# A minibinder against a Paenibacillus diamine N-acetyltransferase

## The starting interface

The starting design was an 87-residue helical minibinder set against the diamine N-acetyltransferase of Paenibacillus sp. J2TS4. All structures and outcomes described here were predicted by computer, and none was measured.

Target sequence: MFLQIQLLEIDKTNWFDVTQLQISEENGRKFIVPIVYSLAESKYETHLCPLAIYNKKELIGFTMYGHDPDDGNYWIYVFMIDKRAQGQGFGRAALTHLVEHICNRHQVHKVVLGHKPENEKAMRLYESVGFADTGQRINGEIIRQLVRSR

Starting design: GRRTPAEVAAALFDFLEESFPEDPETLINMGAIAVQMRDDSDDPEERAAAEEIAERYAGRMSPAARAEFERKLRELRARAEERRRRQ

Predicted complex (target, then binder):
């Protein structure tokens, strides 16, 4: 079985299902709040681009990226794969696809993100896709970047 | 930056109402999100705002929509309890 990752805009047909994605087992009570906040935030901050992540026709995750007005870089602010879709390589495939999407759509070669040091699962995922530690720390998060050579 | 969690939540429901034509399914789904936000939030202001929003949407539902709304709430609560039990 092979993966067919798609990034789709959030609209009337999928917004409710996107809000129902399960972020983690330990934080099941919190999964609604982060996605709801991301969607509302994107209405007021026009640089934010929320997207639903699909494998074929199955909703598997959510992301939000944007052209950061403070440093001019493209940042991935939110990246999550539904609990039921985890452990199947979807995270790596979706993140790789998202980086390509950002770079091709916006004609850039660098993508930035941050994560808490204790989030080892996220760290391993980001490293596996090619995000290298920049040495910067912002609000206790490790800042990583991926620079494509072309 | 200077918006409270309650203000951000309210903005989402304003966005949803503006973006999607009112129909029974959309009204039910908006009510369900408000109830989930109320139940899941650690912030008292957000909980109070979500409760008021949930009550407003429930009050706009026809009896048929209200019955479906309550069924959906039971279904969502059962899913949440199953997730906790599996941990």
């Amino acid at each position: 079985m092979f993966l067919q990752i798609q990034l789709l805009e959030i609209d009337k047909t999928n917004w409710f299902d996107v809000t129902q994605l399960q972020i983690s087992e330990e934080n099941g009570r919190k999964f609604i709040v982060p996605i709801v906040y991301s969607l509302a935030e994107s209405k007021y901050e026009t640089h934010l681009c929320p997207l639903a992540i699909y494998n074929k026709k199955e909703l598997i995750g959510f992301t939000m990226y944007g052209h950061d007005p403070d440093d001019g870089n493209y940042w991935i602010y939110v990246f999550m794969i539904d609990k039921r879709a985890q452990g199947q390589g979807f995270g790596r495939a979706a993140l790789t696809h998202l980086v390509e999407h950002i770079c091709n759509r916006h004609q850039v070669h660098k993508v930035v993100l941050g994560h808490k040091p204790e989030n080892e699962k996220a760290m391993r995922l980001y490293e596996s896709v090619g995000f290298a530690d920049t040495g910067q720390r912002i609000n206790g998060e490790i800042i990583r970047q991926l620079v494509r050579s072309r | 930056g200077r918006r409270t969690p309650a203000e951000v939540a309210a903005a989402l429901f304003d966005f949803l109402e503006e973006s999607f034509p009112e129909d029974p399914e959309t009204l039910i789904n908006m009510g369900a999100i408000a109830v989930q936000m109320r139940d899941d939030s650690d912030d008292p202001e957000e909980r109070a705002a979500a409760e008021e929003i949930a009550e407003r949407y429930a009050g706009r539902m026809s009896p048929a929509a209200r019955a479906e709304f309550e069924r959906k709430l039971r279904e969502l609560r059962a899913r949440a309890e199953e997730r906790r039990r599996r941990q």

The binder's first helix lay along target Val36, Tyr37, Ala40, Lys43 and Tyr44. The following loop reached target Asp11 and Lys12, and helix 2 covered target Trp15, Phe16 and Thr19. Helix 3 supplied a hydrogen bond to target Tyr37, while helix 4 extended past target Phe16 toward Gln22. Each new design carried edits to the binder and was compared with the template, meaning the best design up to that point.

## Helices 2 and 4

Changing aspartate 40 to leucine left the ranking about the same. The aspartate at this helix 2 position had rested against target Arg29, whereas the leucine packed on target Ile32. The new hydrophobic contact brought no evident gain, and the starting design remained the template.

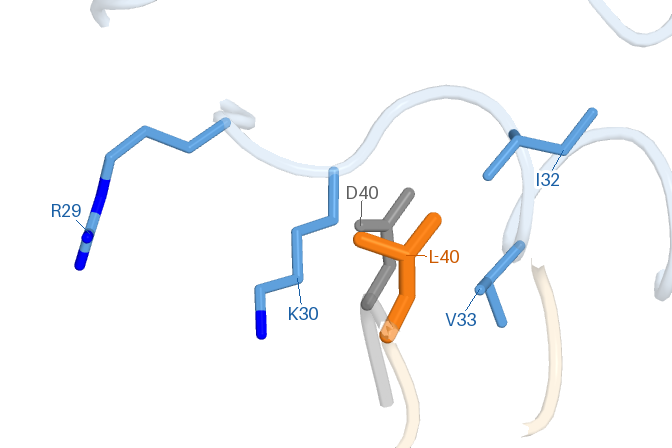
Aspartate 40 to leucine near target Arg29 and Ile32, with the old side chain gray, the new one orange and target residues blue. Throughout, dashed lines are the polar contacts of just the one model drawn; the discussion ignores those that don't recur across predictions.

A design combining alanine 80 to aspartate with arginine 83 to phenylalanine ranked higher and became the template. In helix 4, Ala80 had made no steady contact, but Asp80 formed a salt bridge with target Lys30. Phe83 kept the arginine's contact with target Gln22 and added packing on target Ile23 and Lys83. Binder Arg84 also no longer sat near the like-charged target Arg29. Better charge pairing and broader packing may both have contributed.

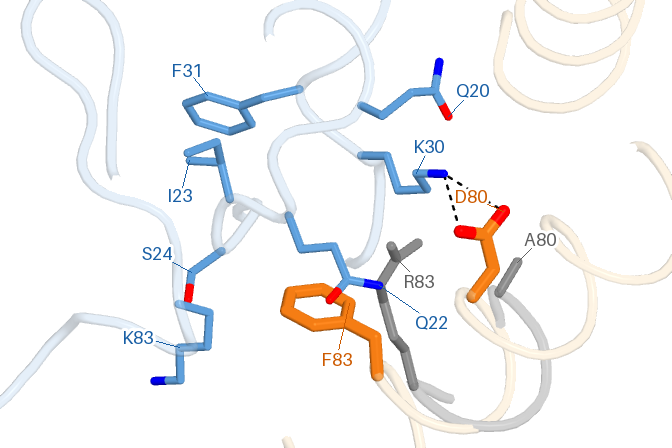
Arginine 83 to phenylalanine and alanine 80 to aspartate, with target Gln22, Ile23, Lys30 and Lys83.

Together, aspartate 40 to isoleucine and leucine 76 to tyrosine were computed to be unfavorable. Asp40 had packed on target Lys30 in the template, and Leu76 had only grazed target Phe16 and Gln20. The edited binder could not be placed with confidence, so its contacts offered no explanation.

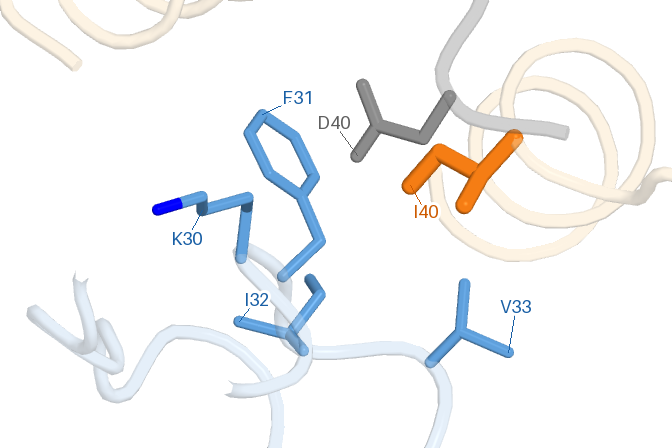
Aspartate 40 to isoleucine near target Lys30 and Ile32.

Asparagine 29 to proline, made with glutamine 36 to glutamate, was expected to hurt, and the placement was again uncertain. Asn29 had packed on target Trp15 and Phe16, while Gln36 had hydrogen-bonded to target Gln20 and packed on target Ile32. Proline can disrupt a helix, and glutamate lacks glutamine's side-chain hydrogen-bond donor, so either edit could have been responsible.

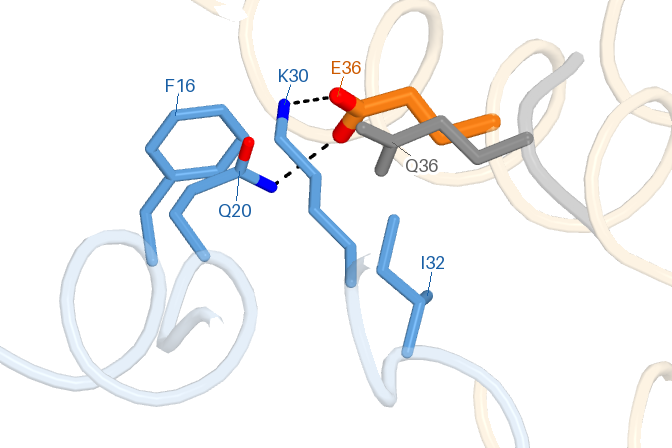
Glutamine 36 to glutamate near target Gln20 and Ile32.

With threonine 26 to tyrosine and leucine 76 to methionine, the design ranked lower. Neither residue at position 26 engaged the target steadily, and Met76 only brushed target Gln20. The binder's loop gained polar contacts with target Lys12 and Trp15, but binder Glu18 lost its salt bridge to target Lys43, and binder Ile33 left target Thr19.

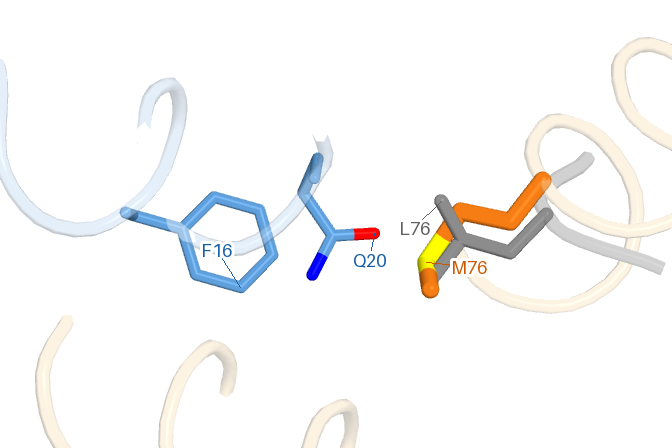
Leucine 76 to methionine beside target Phe16 and Gln20.

On its own, lysine 72 to tryptophan was computed to be unfavorable. A faint contact with target Phe16 gave way to an equally faint one with target Gln20. Farther along helix 4, Asp80 lost its salt bridge to target Lys30 and Phe83 left target Gln22, suggesting that the large ring disturbed how the helix sat.

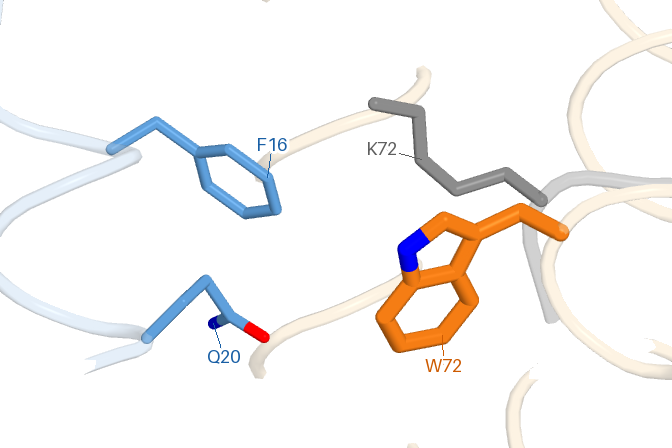
Lysine 72 to tryptophan beside target Phe16 and Gln20.

## The amino-terminal region and the helices near target Phe16

The design carrying phenylalanine 15 to tryptophan and asparagine 29 to valine ranked far lower, with no reliable placement. Phe15, in helix 1, had fitted against target Leu39, Ala40 and Lys43, a site that may be too small for a double ring. Valine, however, also removed the polar amide beside target Trp15 and Phe16, and the two effects could not be separated.

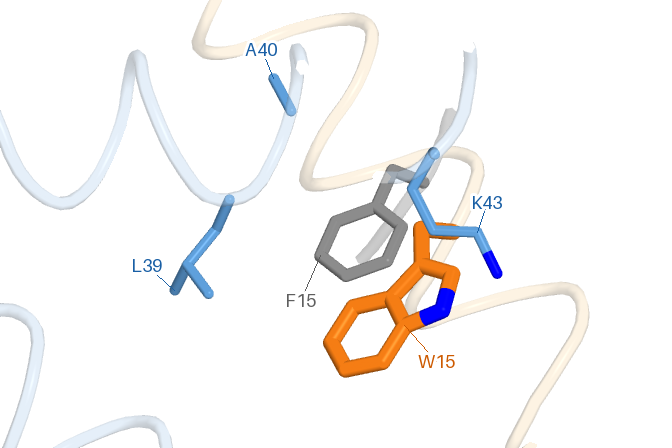
Phenylalanine 15 to tryptophan against target Leu39, Ala40 and Lys43.

Arginine 3 to tryptophan, paired with glutamine 36 to serine, was expected to hurt. Arg3, ahead of helix 1, had packed on target Tyr44. Serine was probably too short to reproduce the hydrogen bond from Gln36 to target Gln20, although the binding arrangement was too uncertain to confirm this.

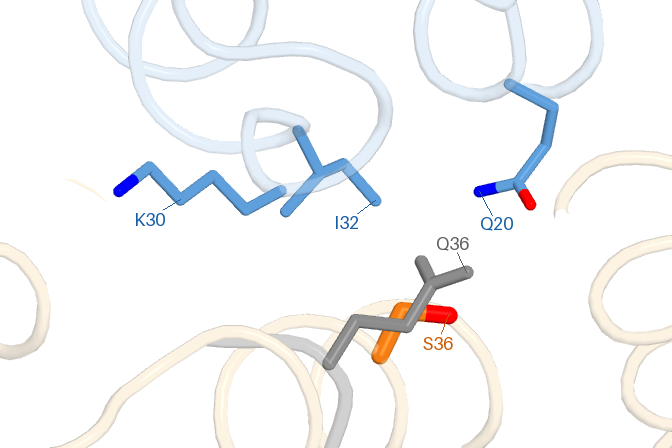
Glutamine 36 to serine near target Gln20 and Ile32.

The combination of arginine 2 to threonine and leucine 76 to serine ranked lower. Position 2 had no steady partner before or after, and Ser76 lost the leucine's light contact with target Phe16 and Gln20. The binder shifted, giving up packing on target Val36 and Lys30. Leu76 may have helped seat helix 4, although no design changed it alone.

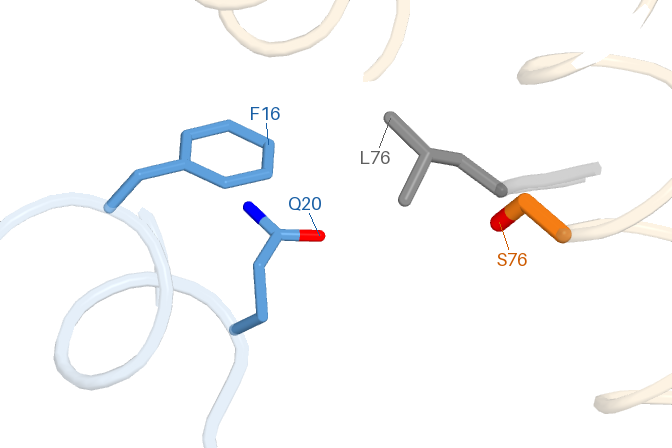
Leucine 76 to serine beside target Phe16 and Gln20.

Isoleucine 33 to leucine was computed to be favorable, and this design became the template. In helix 2, Ile33 had touched target Trp15, Phe16, Thr19 and Val36, whereas Leu33 packed only on Val36. Binder Lys72 settled onto target Phe16, while packing on target Lys30 was lost. These contacts did not clearly explain the gain, which may reflect leucine's shape or its greater preference for helices.

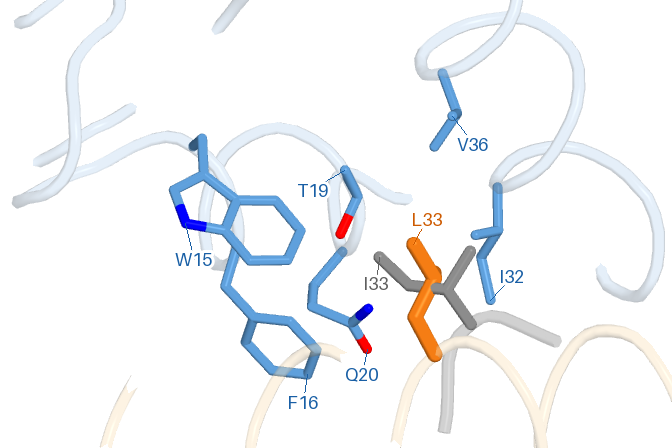
Isoleucine 33 to leucine among target Trp15, Phe16, Thr19 and Val36.

## Helix 1 and the adjoining loop

Valine 8 to methionine together with phenylalanine 15 to tyrosine ranked higher, and both edits entered the template. Val8 had by then scarcely reached target Tyr37, but the longer, flexible methionine packed on its ring. Tyr15 retained the contacts with target Leu39, Ala40 and Lys43. The visible change was at position 8, though the added hydroxyl at 15 may also have mattered.

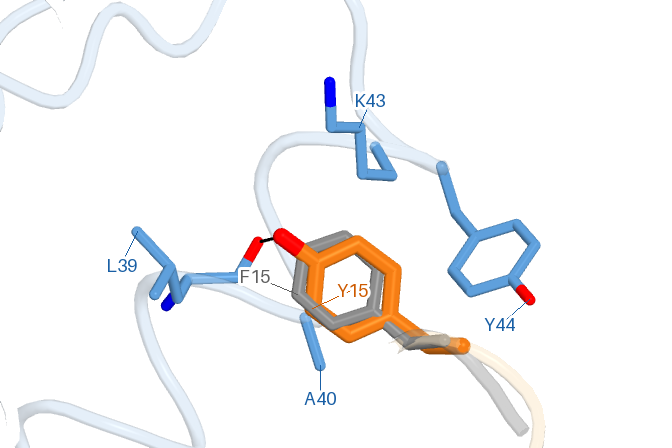
Phenylalanine 15 to tyrosine with target Leu39, Ala40, Lys43 and Tyr44.

The single edit phenylalanine 20 to alanine was expected to hurt. From the loop, Phe20 had packed on target Asp11, Lys12 and Trp15, and the alanine held none of these contacts. Extra packing near the start of helix 1 did not compensate, suggesting that the ring anchored this edge of the interface.

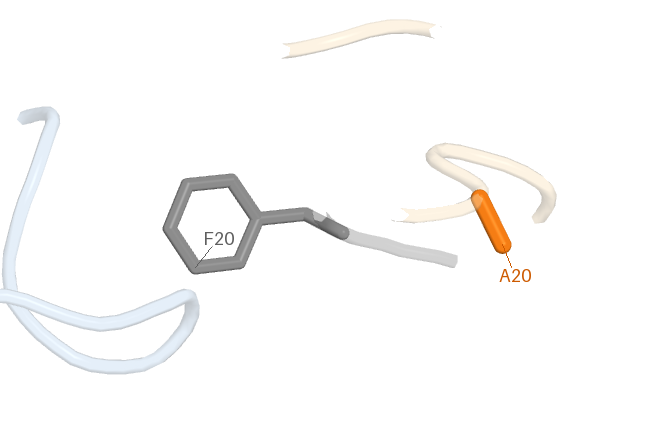
Phenylalanine 20 to alanine, with the old binder overlaid on the new pose and no target residue near enough to draw.

A design with leucine 12 to alanine and proline 21 to glutamate ranked far higher and became the template. Leu12 had packed on target Val36 and Ala40; Ala12 met Val36 and Tyr37, and binder Leu16 now reached Val36 too. Pro21 had only skimmed target Lys12, whereas Glu21 made a backbone hydrogen bond with it. The smaller side chain may have let helix 1 sit closer, and removing proline may have freed the loop, but neither edit was tested alone.

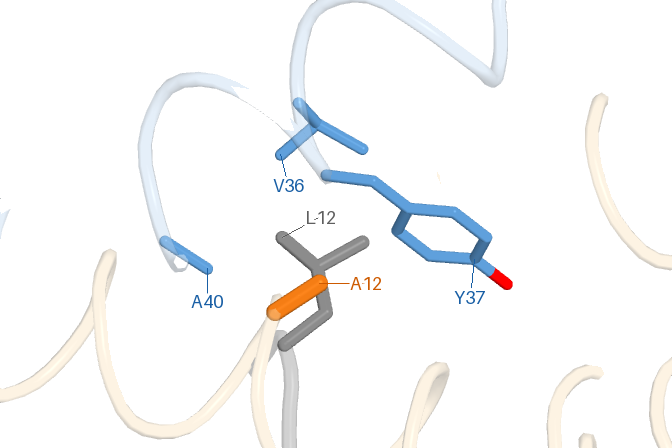
Leucine 12 to alanine facing target Val36, Tyr37 and Ala40.

## Around target Val36, Tyr37 and Gln20

Methionine 37 to threonine with aspartate 80 to glutamine was computed to be roughly neutral, and the template was kept. Packing on target Tyr37 faded at position 37, as did the hydrogen bond that Asp80 now made to target Gln22. Binder Arg79 also lost its hydrogen bond to target Gln20. New packing of binder Ala9 on target Tyr37 may have offset these losses.

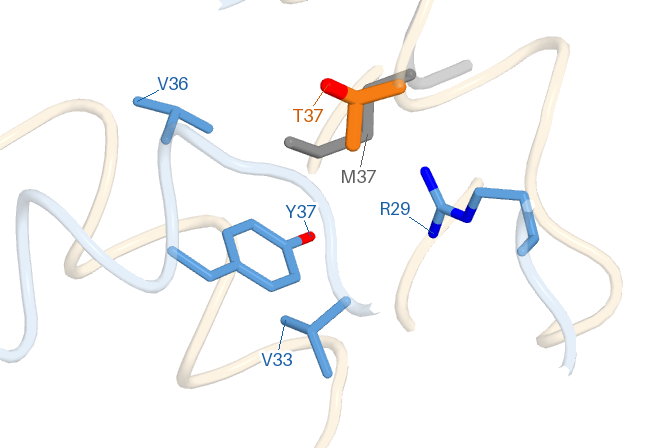
Methionine 37 to threonine near target Val36 and Tyr37.

Leucine 33 to tryptophan, combined with aspartate 40 to asparagine, ranked far lower. Trp33 added target Phe16 to the leucine's partners, by then Thr19 and Val36, while position 40 stayed in marginal contact with target Arg29. Binder Ala12 left target Tyr37, binder Leu16 left target Val36, and the Glu21 backbone bond disappeared. The bulky ring plausibly wedged the surfaces apart.

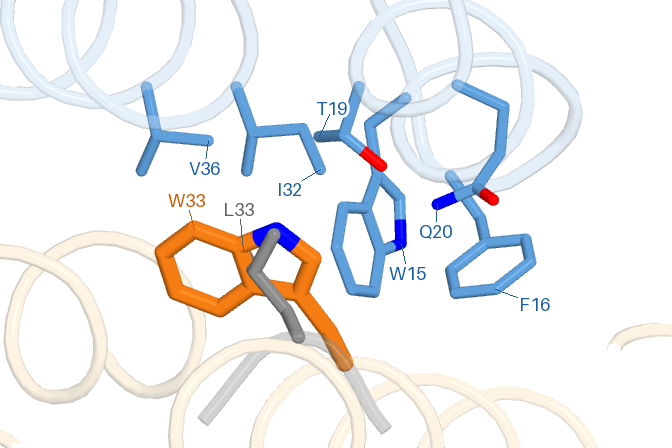
Leucine 33 to tryptophan among target Phe16, Thr19 and Val36.

In helix 3, glutamate 46 to tyrosine was computed to be unfavorable. Both residues hydrogen-bonded to target Tyr37, so the contacts did not account for the decline.

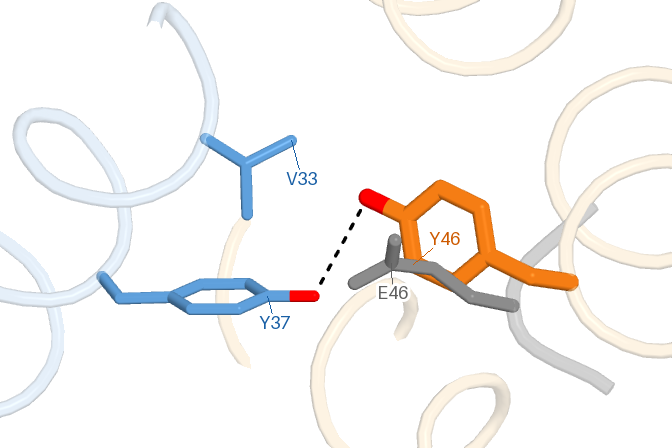
Glutamate 46 to tyrosine beside target Val33 and Tyr37.

Alanine 11 to glycine with glutamate 46 to glutamine ranked about level with the template, which stayed in place. Position 11 remained at the fringe of target Ala40, and Gln46 preserved the hydrogen bond to target Tyr37. Position 46 therefore seemed to need no charge, provided the side chain kept a similar shape.

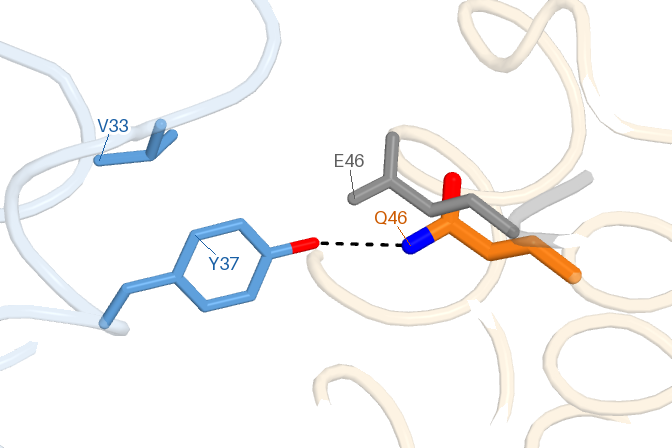
Glutamate 46 to glutamine beside target Val33 and Tyr37.

The pair methionine 8 to proline and methionine 30 to leucine was expected to hurt. Leu30 still packed on target Trp15, but Pro8 hardly reached target Tyr37. Along helix 1, Ala12, Tyr15 and Leu16 lost target Val36, Leu39 and Trp15 respectively, with the latter two binder residues finding other partners. This rearrangement was consistent with proline distorting the helix.

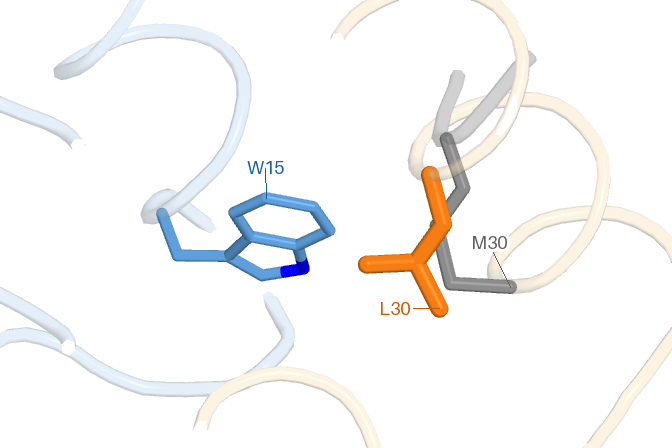
Methionine 30 to leucine against target Trp15.

Lysine 72 to tyrosine plus arginine 79 to tyrosine ranked lower. Tyr72 kept the packing on target Phe16, but Tyr79 had no steady partner. Arg79 had hydrogen-bonded to target Gln20, and losing that bond may have outweighed relief from the nearby positive charge of target Arg84.

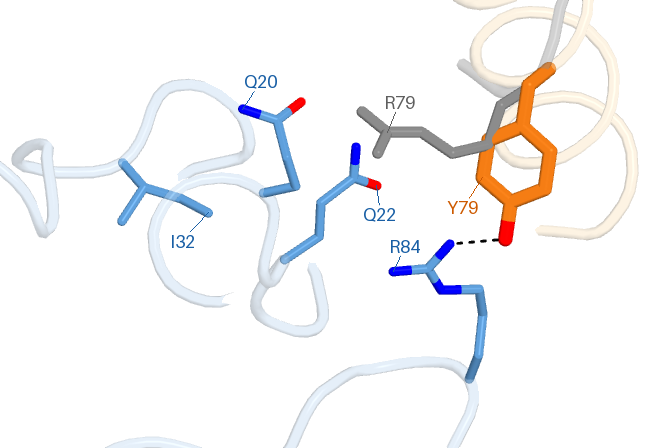
Arginine 79 to tyrosine near target Gln20 and Arg84.

## The resulting interface

The best design overall carried Met8, Ala12, Tyr15, Glu21, Leu33, Asp80 and Phe83. It ranked far higher than the starting design, and its interface was predicted with confidence.

Final design: GRRTPAEMAAAAFDYLEESFEEDPETLINMGALAVQMRDDSDDPEERAAAEEIAERYAGRMSPAARAEFERKLRELRARDEEFRRRQ

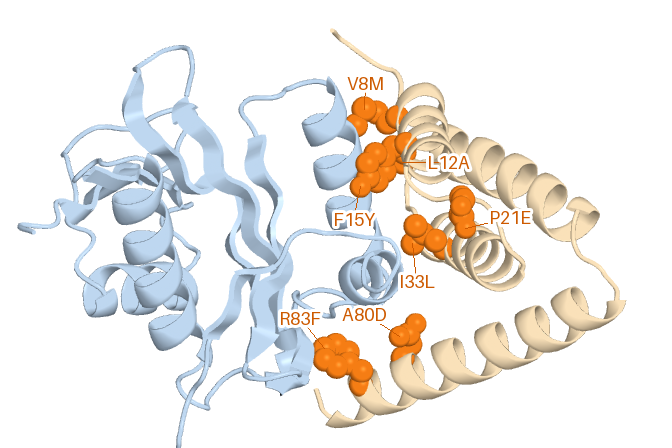
The final complex, with the target pale blue, the binder pale orange and side chains that differ from the start as orange spheres.

The predictions favored close packing, with modestly sized side chains, on the target surface from Trp15 to Lys43. In binder helix 1, this meant a long, flexible residue at 8 for target Tyr37, a small one at 12 facing target Val36, and a single aromatic ring at 15 against target Leu39, Ala40 and Lys43. Single edits supported an aromatic residue at 20 beside target Trp15, leucine at 33 over target Val36, and glutamate over tyrosine at 46.

Around this core, the favored design placed binder Glu21 and Asp23 at target Lys12, binder Asn29 at target Trp15 and Phe16, and binder Gln36 and Arg79 at target Gln20, with binder Asp80 and Phe83 by target Gln22. The predictions argued against tryptophan at binder positions 15, 33 and 72, proline within the contacting helices, and replacement of Gln36 or Leu76. Most of these preferences came from paired edits, so they were less certain for individual residues than for the combinations tested.